# Reviewing an antibody Fv against 2-oxoglutarate ferredoxin oxidoreductase subunit delta

Target sequence: MEKIKVLTEYCKSCSLCIDVCPKKILAIGNKTNKKGYFIVICNDQEKCISCALCATVCPDVAIEVYK

Starting Fv: VH: QVQLVQSGAEVKKPGASVKVSCKAFGYTFTDTYMHWVRQAPGQGLEWVGWIDPYDGDTNYAQKFQGRVTMTRDTSISTAYMELSRLRSDDTAVYYCARLELRYLYLDIWGQGTMVTVSS VL: DIQMTQSPSSVSASVGDRVTIACRASESTHFFLNWYQQRPGKAPQLLIYAISNLESGVPSRFSGSGSGTDFTLTINSLQPEDFATYYCQQNLMRSSTFGGGTKLEIK

Folding the sequences together gives this model.
Amino acid sequence: MEKIKVLTEYCKSCSLCIDVCPKKILAIGNKTNKKGYFIVICNDQEKCISCALCATVCPDVAIEVYK
Amino acid sequence: QVQLVQSGAEVKKPGASVKVSCKAFGYTFTDTYMHWVRQAPGQGLEWVGWIDPYDGDTNYAQKFQGRVTMTRDTSISTAYMELSRLRSDDTAVYYCARLELRYLYLDIWGQGTMVTVSS
Amino acid sequence: DIQMTQSPSSVSASVGDRVTIACRASESTHFFLNWYQQRPGKAPQLLIYAISNLESGVPSRFSGSGSGTDFTLTINSLQPEDFATYYCQQNLMRSSTFGGGTKLEIK
Repeated sequence: MEKIKVLTEYCKSCSLCIDVCPKKILAIGNKTNKKGYFIVICNDQEKCISCALCATVCPDVAIEVYK
Repeated sequence: QVQLVQSGAEVKKPGASVKVSCKAFGYTFTDTYMHWVRQAPGQGLEWVGWIDPYDGDTNYAQKFQGRVTMTRDTSISTAYMELSRLRSDDTAVYYCARLELRYLYLDIWGQGTMVTVSS
Repeated sequence: DIQMTQSPSSVSASVGDRVTIACRASESTHFFLNWYQQRPGKAPQLLIYAISNLESGVPSRFSGSGSGTDFTLTINSLQPEDFATYYCQQNLMRSSTFGGGTKLEIK
């Protein structure tokens, strides 16, 4: 079940979401979007507590959080 | 300056337990995972597991499941690794290492703790 | 579990030589490969992160490349201080795996 959805073309690899995640489940992945930025990924969707801090901090509005 | 300082060498008999400590300096201890990696004499690096110092969550390599326990004391910024039911092939240097979260690499390593298991 | 296979297991080379070390992952992942240098009697040290980014203080004669499952570390113009063992590493957040290591000996 996917609680964190990254809108891949909006991500600019700023890492703010990684810093704020209390469960430390976000990291920069090895895939790039069309603009050449590496895209943040969640590597453990089950550990997510749906707090939405990552979505709140993202300056590019690249993250959606679901229950 | 960021550094990890580990406890001193240990000599143990088979069947005993050992507890190695790793004290963090120069950064906020709870901000990222602490990994443990060991190296038998003349051999390569072997991942043992990690602890998240923030909440105490752990994950262990399957080889060590049931014998290793990782804990921490956030009041003194110290991580611990305890290995039980020691056998001679547990003889190794045990390292703690800090994870850099963005790209998932181990950027700061402790000096290592030699654990010798001999009868 | 991902397995990391390094080759060669050891290599002897002269000062000034170009040395290439290979690392192969048993399957492709979503994360980057890293390289560590370990001098005799010392803890490992990060050399290259995210396939090709040199850690601060690492000489430009070191380079990394690769994608998918196949990665290389290259040392151009080998120096005496490069005598060490080199490890590749893949971290999947929940787990981590090192290659078997490559011991570089200077002739």

The site on this bacterial protein combined a hydrophobic patch (Ile18, Ala27, Ile28, Phe38, Ile41), accessible backbone around Ile28 and Asn30, and a charged border of Lys23, Lys24, Lys31, Asp44 and Lys47. All structures and outcomes here are model predictions, untested by experiment.

Each round mutated the best design so far, called the template. Numbering is sequential along each chain, and binder residues are marked heavy or light.

## Round 1: heavy Y33L, Y54W and L101V

Heavy Tyr33 hydrogen-bonded to the backbone of target Lys23 and Lys24, heavy Tyr54 grazed target Pro22 and Lys24, and heavy Leu101 rested against target Ile18 and Lys24. In short, the prediction was far worse. No reliable binding pose emerged, and the blame could not be divided among the mutations.

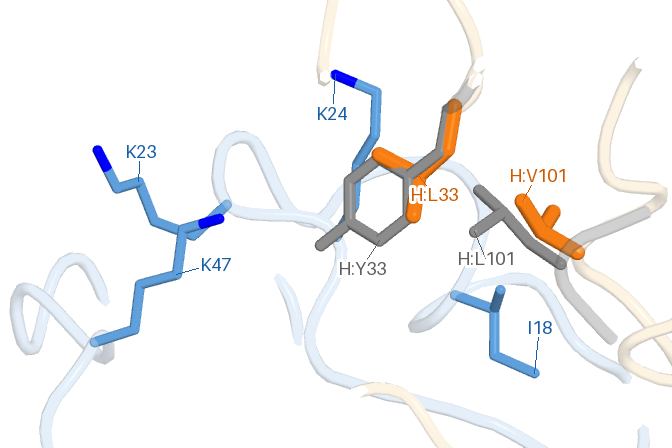
Heavy L101V and Y33L overlaid on the template pose near target Ile18, Lys23 and Lys24, with old side chains gray, new ones orange and target residues blue. Here and below, any dashes link polar atoms that lie close in one sampled model; the discussion ignores those that don't recur across predictions.

## Round 2: heavy Y103Q

Heavy Tyr103, in CDR-H3, lay against target Ile28. Relative to the template, glutamine made the predicted interaction much weaker. The complex could not be modelled confidently, plausibly because a flexible amide covers isoleucine less well than an aromatic ring.

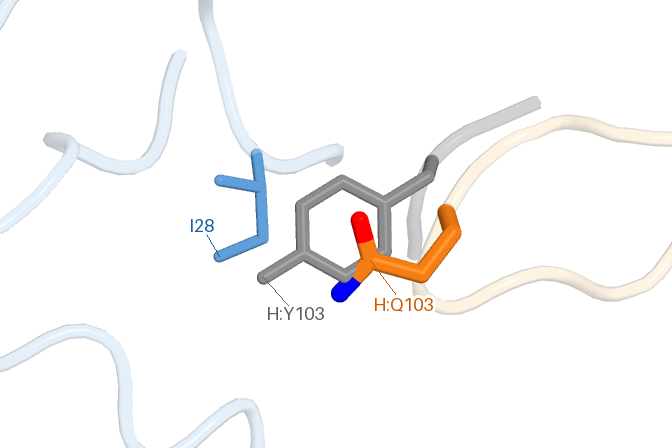
Heavy Y103Q overlaid on the template pose beside target Ile28.

## Round 3: heavy Y33F and L101I, light F31I

Heavy Tyr33 and Leu101 both touched target Lys24, while light Phe31 covered target Ile41 and Asn43. The variant was predicted to bind far less avidly than the template. It had no dependable pose. Removing a hydroxyl and reshaping two hydrophobic side chains looked conservative, but any of these could have spoiled the fit.

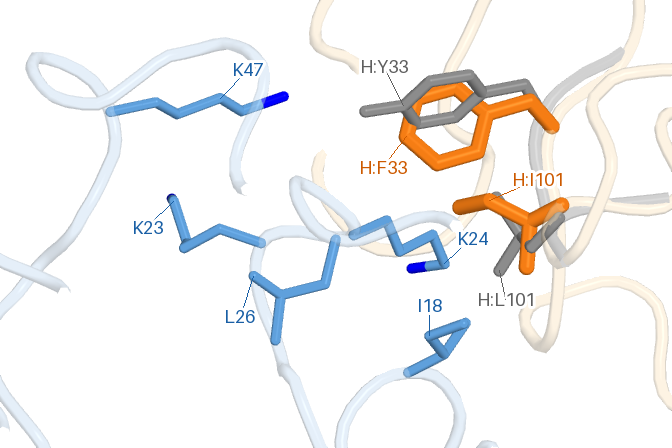
Heavy L101I and Y33F overlaid on the template pose near target Ile18, Lys23 and Lys24.

## Round 4: heavy Y33P

This mutation changed only heavy Tyr33, the CDR-H1 partner of target Lys23 and Lys24. The computed verdict was much worse. The Fv could not be placed with confidence. Proline removes the ring and its hydrogen bonds but also constrains the backbone, so distortion may have been the cause.

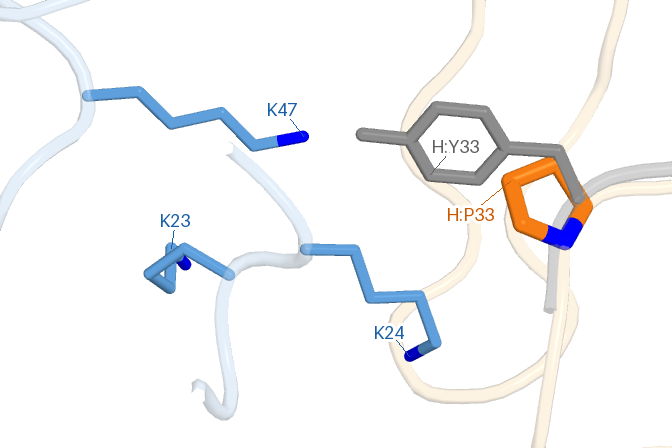
Heavy Y33P overlaid on the template pose near target Lys23, Lys24 and Lys47.

## Round 5: light F32W

Light Phe32, in CDR-L1, sat against target Ile28, Gly29, Asn30 and Phe38. Tryptophan strengthened the predicted interaction and entered the template. It kept the packing against the last three residues and formed a hydrogen bond to the backbone of target Ile28. Indole probably suited this spot because it offers both an aromatic face and an NH donor.

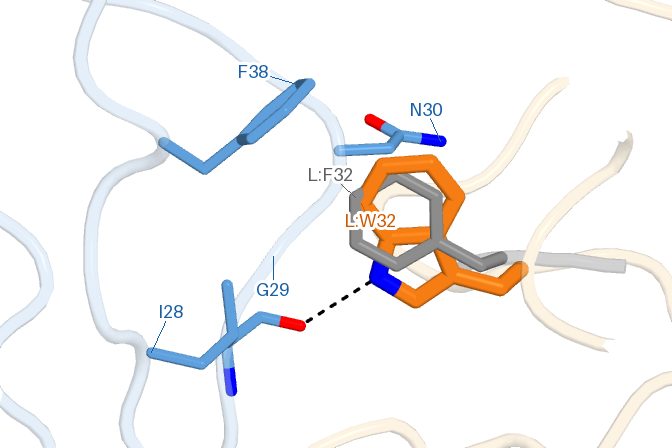
Light F32W among target Ile28, Gly29, Asn30 and Phe38.

## Round 6: heavy D57S

Heavy Asp57, in CDR-H2, formed a salt bridge with target Lys47. The serine variant was expected to bind less avidly than the template. Serine still hydrogen-bonded to the lysine, but a neutral hydroxyl apparently could not replace the charge pairing.

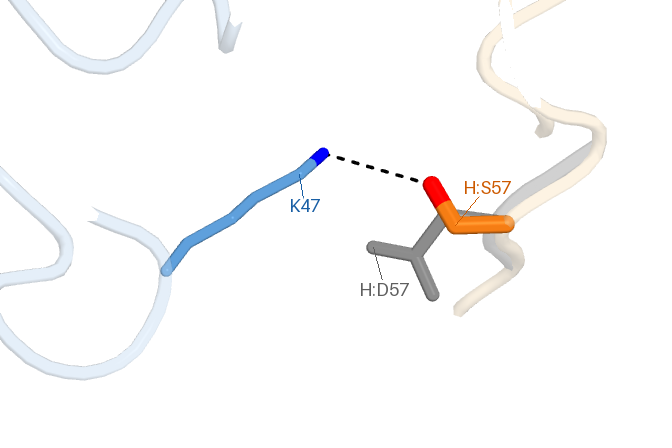
Heavy D57S beside target Lys47.

## Round 7: heavy L101W

In this template, heavy Leu101 of CDR-H3 leaned on target Lys24. The prediction for tryptophan came out far worse. The ring reached target Ile18 too, and some contacts appeared elsewhere, but heavy Tyr33 lost its bond to the target Lys24 backbone and heavy Arg102 left target Ser15. The extra bulk may have displaced its neighbours.

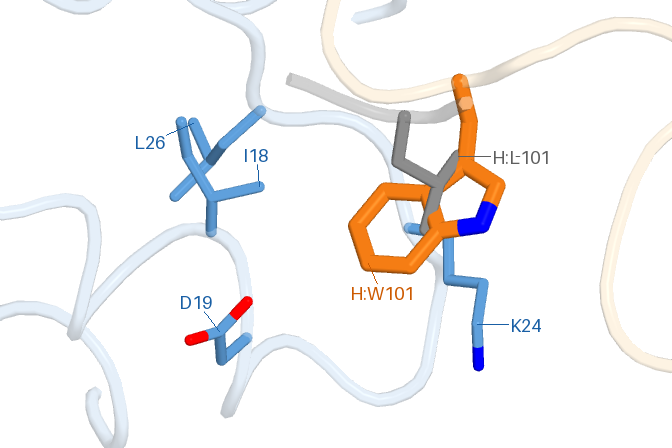
Heavy L101W near target Ile18, Asp19, Lys24 and Leu26.

## Round 8: heavy L104T

Heavy Leu104, in CDR-H3, contacted target Ala27. Threonine made the modelled interaction stronger and was carried forward. It only brushed that alanine, and a hydrogen bond from heavy Tyr33 to target Lys47 disappeared. The contacts did not explain the gain, though a smaller, more polar residue may have suited the loop.

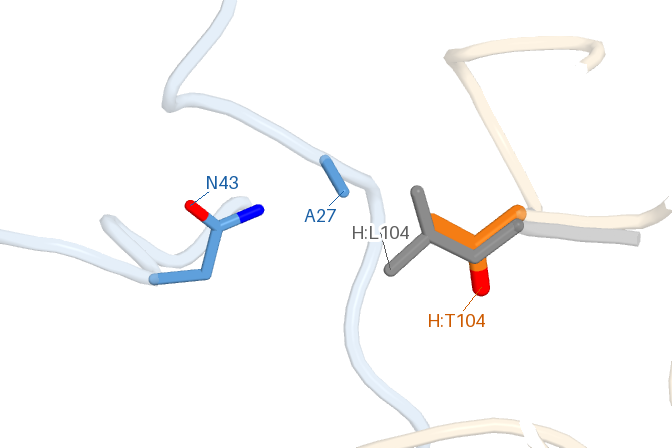
Heavy L104T near target Ala27 and Asn43.

## Round 9: light T29V, W32F and M93F

Light Thr29 bonded through its backbone to target Asn30, light Trp32 bonded to the target Ile28 backbone, and light Met93 touched target Asn43. The variant was predicted to bind much less avidly than the template. No trustworthy pose was found. Giving up the indole probably contributed, given round 5, although the other mutations may have added to the loss.

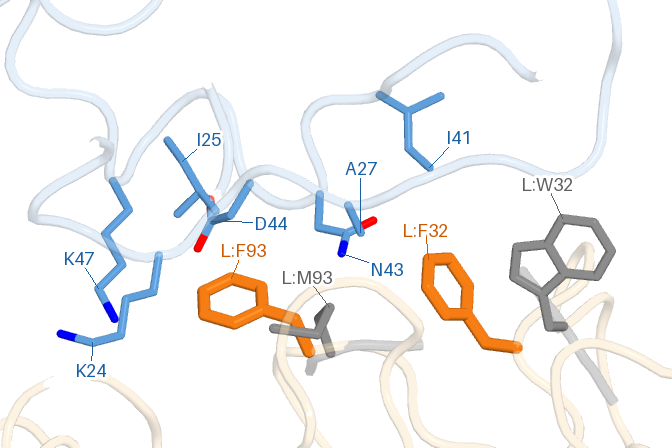
Light W32F and M93F with target residues including Ala27, Ile41, Asn43 and Asp44.

## Round 10: heavy Y33E, L101D and R102Y

Heavy Tyr33 and Leu101 lay against target Lys24. Heavy Arg102 touched target Ser15 and Ile18 and paired backbone to backbone with target Ile28. Summed up, the computed result was far worse. The pose became uncertain. Acids near lysines might seem attractive, but here they replaced packing surface and may have been costly to desolvate.

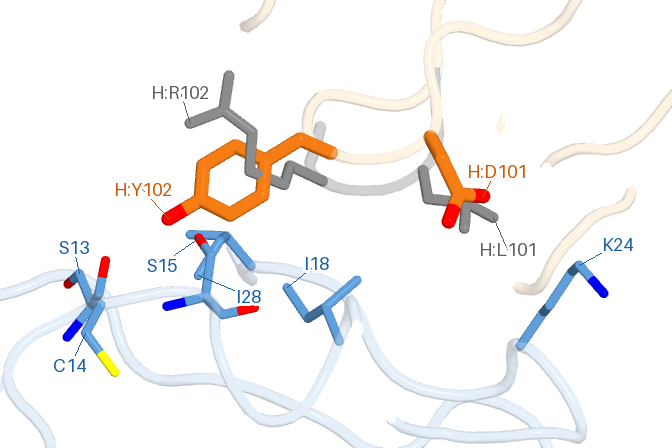
Heavy R102Y and L101D overlaid on the template pose near target Ser15, Ile18, Lys24 and Ile28.

## Round 11: heavy Y54D and R102S, light W32F

Heavy Tyr54 skimmed target Lys24, while heavy Arg102 and light Trp32 both held the backbone of target Ile28. Together, the mutations greatly weakened the predicted interaction. The Fv adopted a different pose, with light Phe32 on target Leu53 and Thr56, heavy Ser102 grazing target Cys51 and Leu53, and heavy Asp54 lacking a consistent partner. Changing two central residues at once may have undermined the original arrangement.

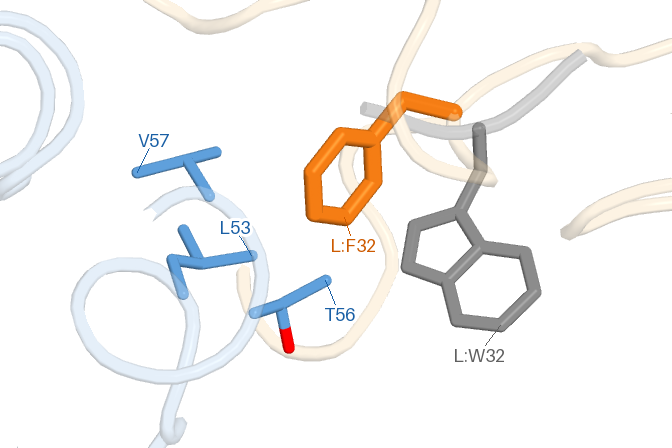
Light W32F near target Leu53, Thr56 and Val57, with the template overlaid on the variant's pose.

## Round 12: light R94G

Light Arg94, in CDR-L3, made a salt bridge with target Asp44. The glycine variant was expected to bind less avidly than the template. Only a faint contact with target Asn43 remained. The lost charge pair was the likeliest cause, perhaps compounded by a more flexible loop.

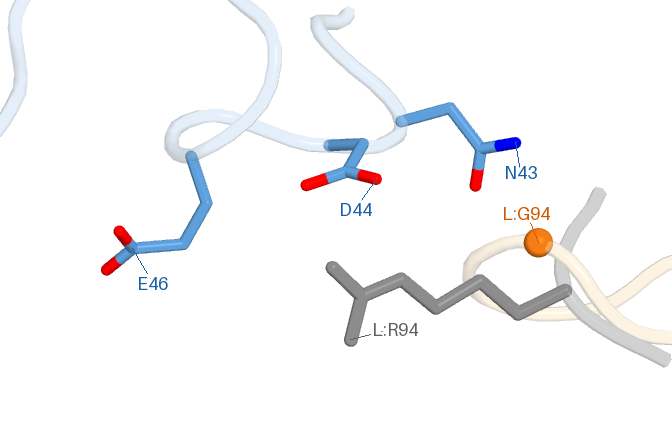
Light R94G near target Asn43, Asp44 and Glu46.

## Round 13: heavy Y103G

This mutation removed the heavy Tyr103 side chain that covered target Ile28. Put briefly, the prediction was much worse. As with glutamine, no convincing pose emerged. The two substitutions together suggested that the ring mattered, either by shielding the isoleucine or by supporting CDR-H3.

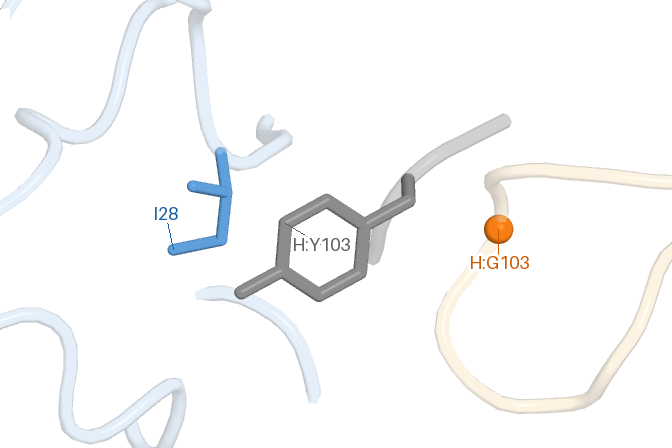
Heavy Y103G overlaid on the template pose beside target Ile28.

## Round 14: heavy D31Y

Heavy Asp31, in CDR-H1, made only glancing contact with target Lys24. Tyrosine left the predicted interaction neither stronger nor weaker, and the template stayed. The ring merely brushed target Asp19 and Lys24, consistent with a tolerant position at the rim.

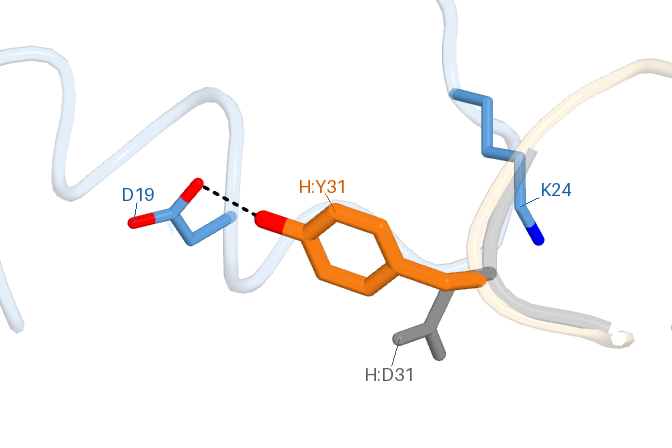
Heavy D31Y near target Asp19 and Lys24.

## Round 15: heavy D52Y

Heavy Asp52, in CDR-H2, sat against target Lys24 in a salt bridge. The variant was predicted to bind about as well as the template and was not kept. Tyrosine spread across target Pro22, Lys23 and Lys24 and hydrogen-bonded to the proline's backbone. Heavy Asp55 gained a salt bridge to target Lys47, while heavy Thr30 lost its bond to target Lys24. Gains and losses apparently balanced.

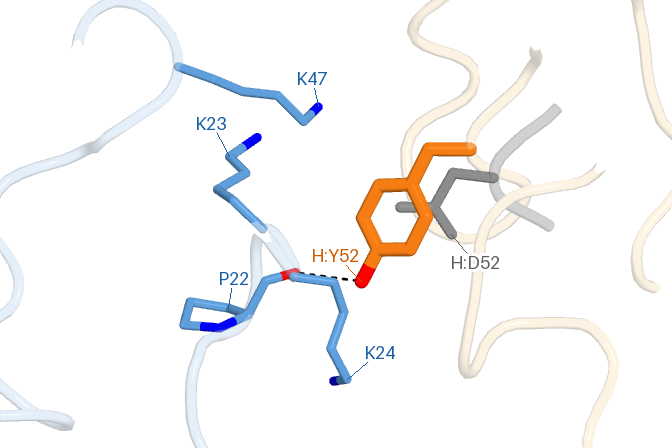
Heavy D52Y near target Pro22, Lys23, Lys24 and Lys47.

## Round 16: heavy Y33V and R102I, light H30D

Heavy Tyr33 bonded to the backbone of target Lys23 and Lys24, heavy Arg102 lay on target Ser15 and Ile18, and light His30 touched target Lys31 while bonding to the target Asn30 backbone. In a word, the prediction was better, and all three mutations joined the template.

Heavy Ile102 added packing against target Ile28, and light Asp30 formed a salt bridge with target Lys31, each retaining its backbone hydrogen bond. Heavy Val33 scarcely reached target Lys24. Better hydrophobic and charge matching may have outweighed the lost tyrosine contacts, though no mutation could be credited alone. Despite the earlier rounds, heavy Tyr33 was replaceable in this combination.

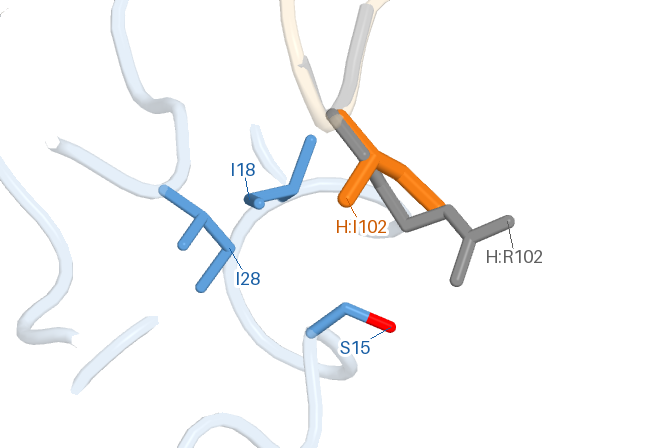
Heavy R102I beside target Ser15, Ile18 and Ile28.

## Round 17: heavy D52W and L101N, light S28E

Heavy Asp52 and Leu101 both engaged target Lys24, whereas light Ser28 had no lasting target contact. Relative to the template, the modelled interaction became far weaker. Heavy Trp52 lay against target Lys23 and Lys24 without a salt bridge, heavy Asn101 made only marginal contacts, and heavy Thr30 lost its bond to target Lys24. Light Glu28 paired with target Lys31, which apparently could not offset those losses.

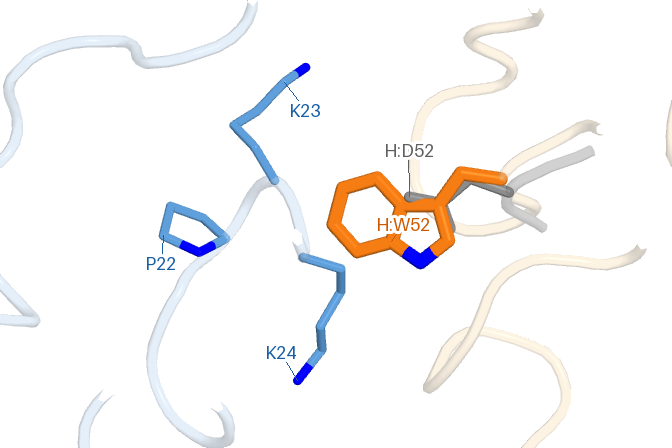
Heavy D52W near target Pro22, Lys23 and Lys24.

## Round 18: light T29V, F31L and M93Q

The backbone of light Thr29 bonded to target Asn30 and Lys31, light Phe31 covered target Ile41 and Asn43, and light Met93 touched target Asn43 and Asp44. The variant was expected to bind about as well as the template, which was retained. Light Val29 and Leu31 kept their backbone bonds to target Asn30, and the leucine still met target Ile41. Light Gln93 added a hydrogen bond to the target Asn43 backbone, perhaps compensating for the contacts its companions gave up.

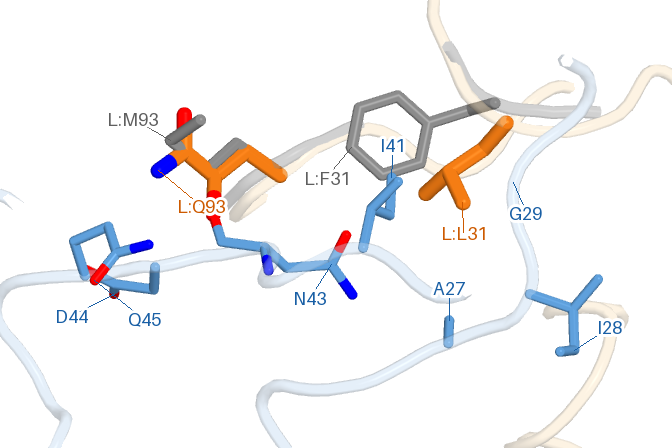
Light F31L and M93Q with target residues including Ile41, Asn43 and Asp44.

## The resulting design

The best design came from round 16 and carried heavy Y33V, R102I and L104T with light H30D and F32W. It was predicted to bind far better than the starting Fv, with a confidently modelled interface.

Final Fv: VH: QVQLVQSGAEVKKPGASVKVSCKAFGYTFTDTVMHWVRQAPGQGLEWVGWIDPYDGDTNYAQKFQGRVTMTRDTSISTAYMELSRLRSDDTAVYYCARLELIYTYLDIWGQGTMVTVSS VL: DIQMTQSPSSVSASVGDRVTIACRASESTDFWLNWYQQRPGKAPQLLIYAISNLESGVPSRFSGSGSGTDFTLTINSLQPEDFATYYCQQNLMRSSTFGGGTKLEIK

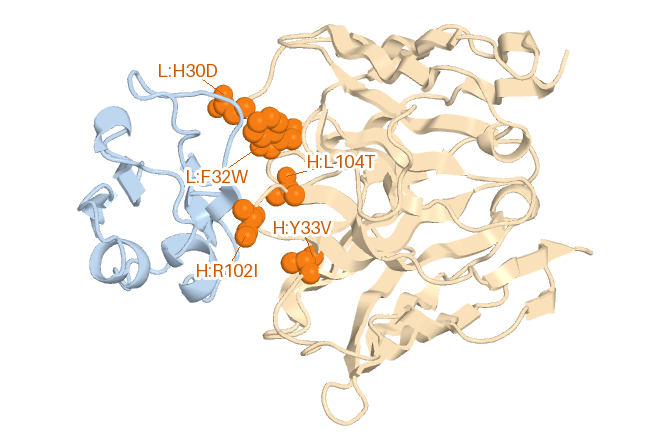
The whole final complex, with the target pale blue, the binder pale orange and the side chains changed from the start as orange spheres.

## What this target wants from a binder

The predictions favored nonpolar cover around target Ile28, combined with hydrogen bonds to the nearby backbone. The clearest evidence supported tyrosine at heavy 103 and tryptophan at light 32, while isoleucine at heavy 102 was supported only in combination. Leucine was best retained at heavy 101: every variant that changed it fared far worse, although only tryptophan was tried alone. The backbone of light 29 to 31 held target Asn30, with a hydrophobic side chain at light 31 meeting target Ile41.

Around that core, the predictions favored complementary charges, especially heavy Asp57 against target Lys47 and light Arg94 against target Asp44. Light Asp30, heavy Asp52 and heavy Asp55 paired with target Lys31, Lys24 and Lys23 respectively, though tyrosine served about equally at heavy 52. Threonine was preferred to leucine at heavy 104, and heavy 31 tolerated a ring.

The changes to avoid were removing the ring at heavy 103, placing proline at heavy 33, adding bulk or probably polarity at heavy 101, and surrendering a salt bridge with little in return. Additional contacts alone did not ensure stronger predicted binding.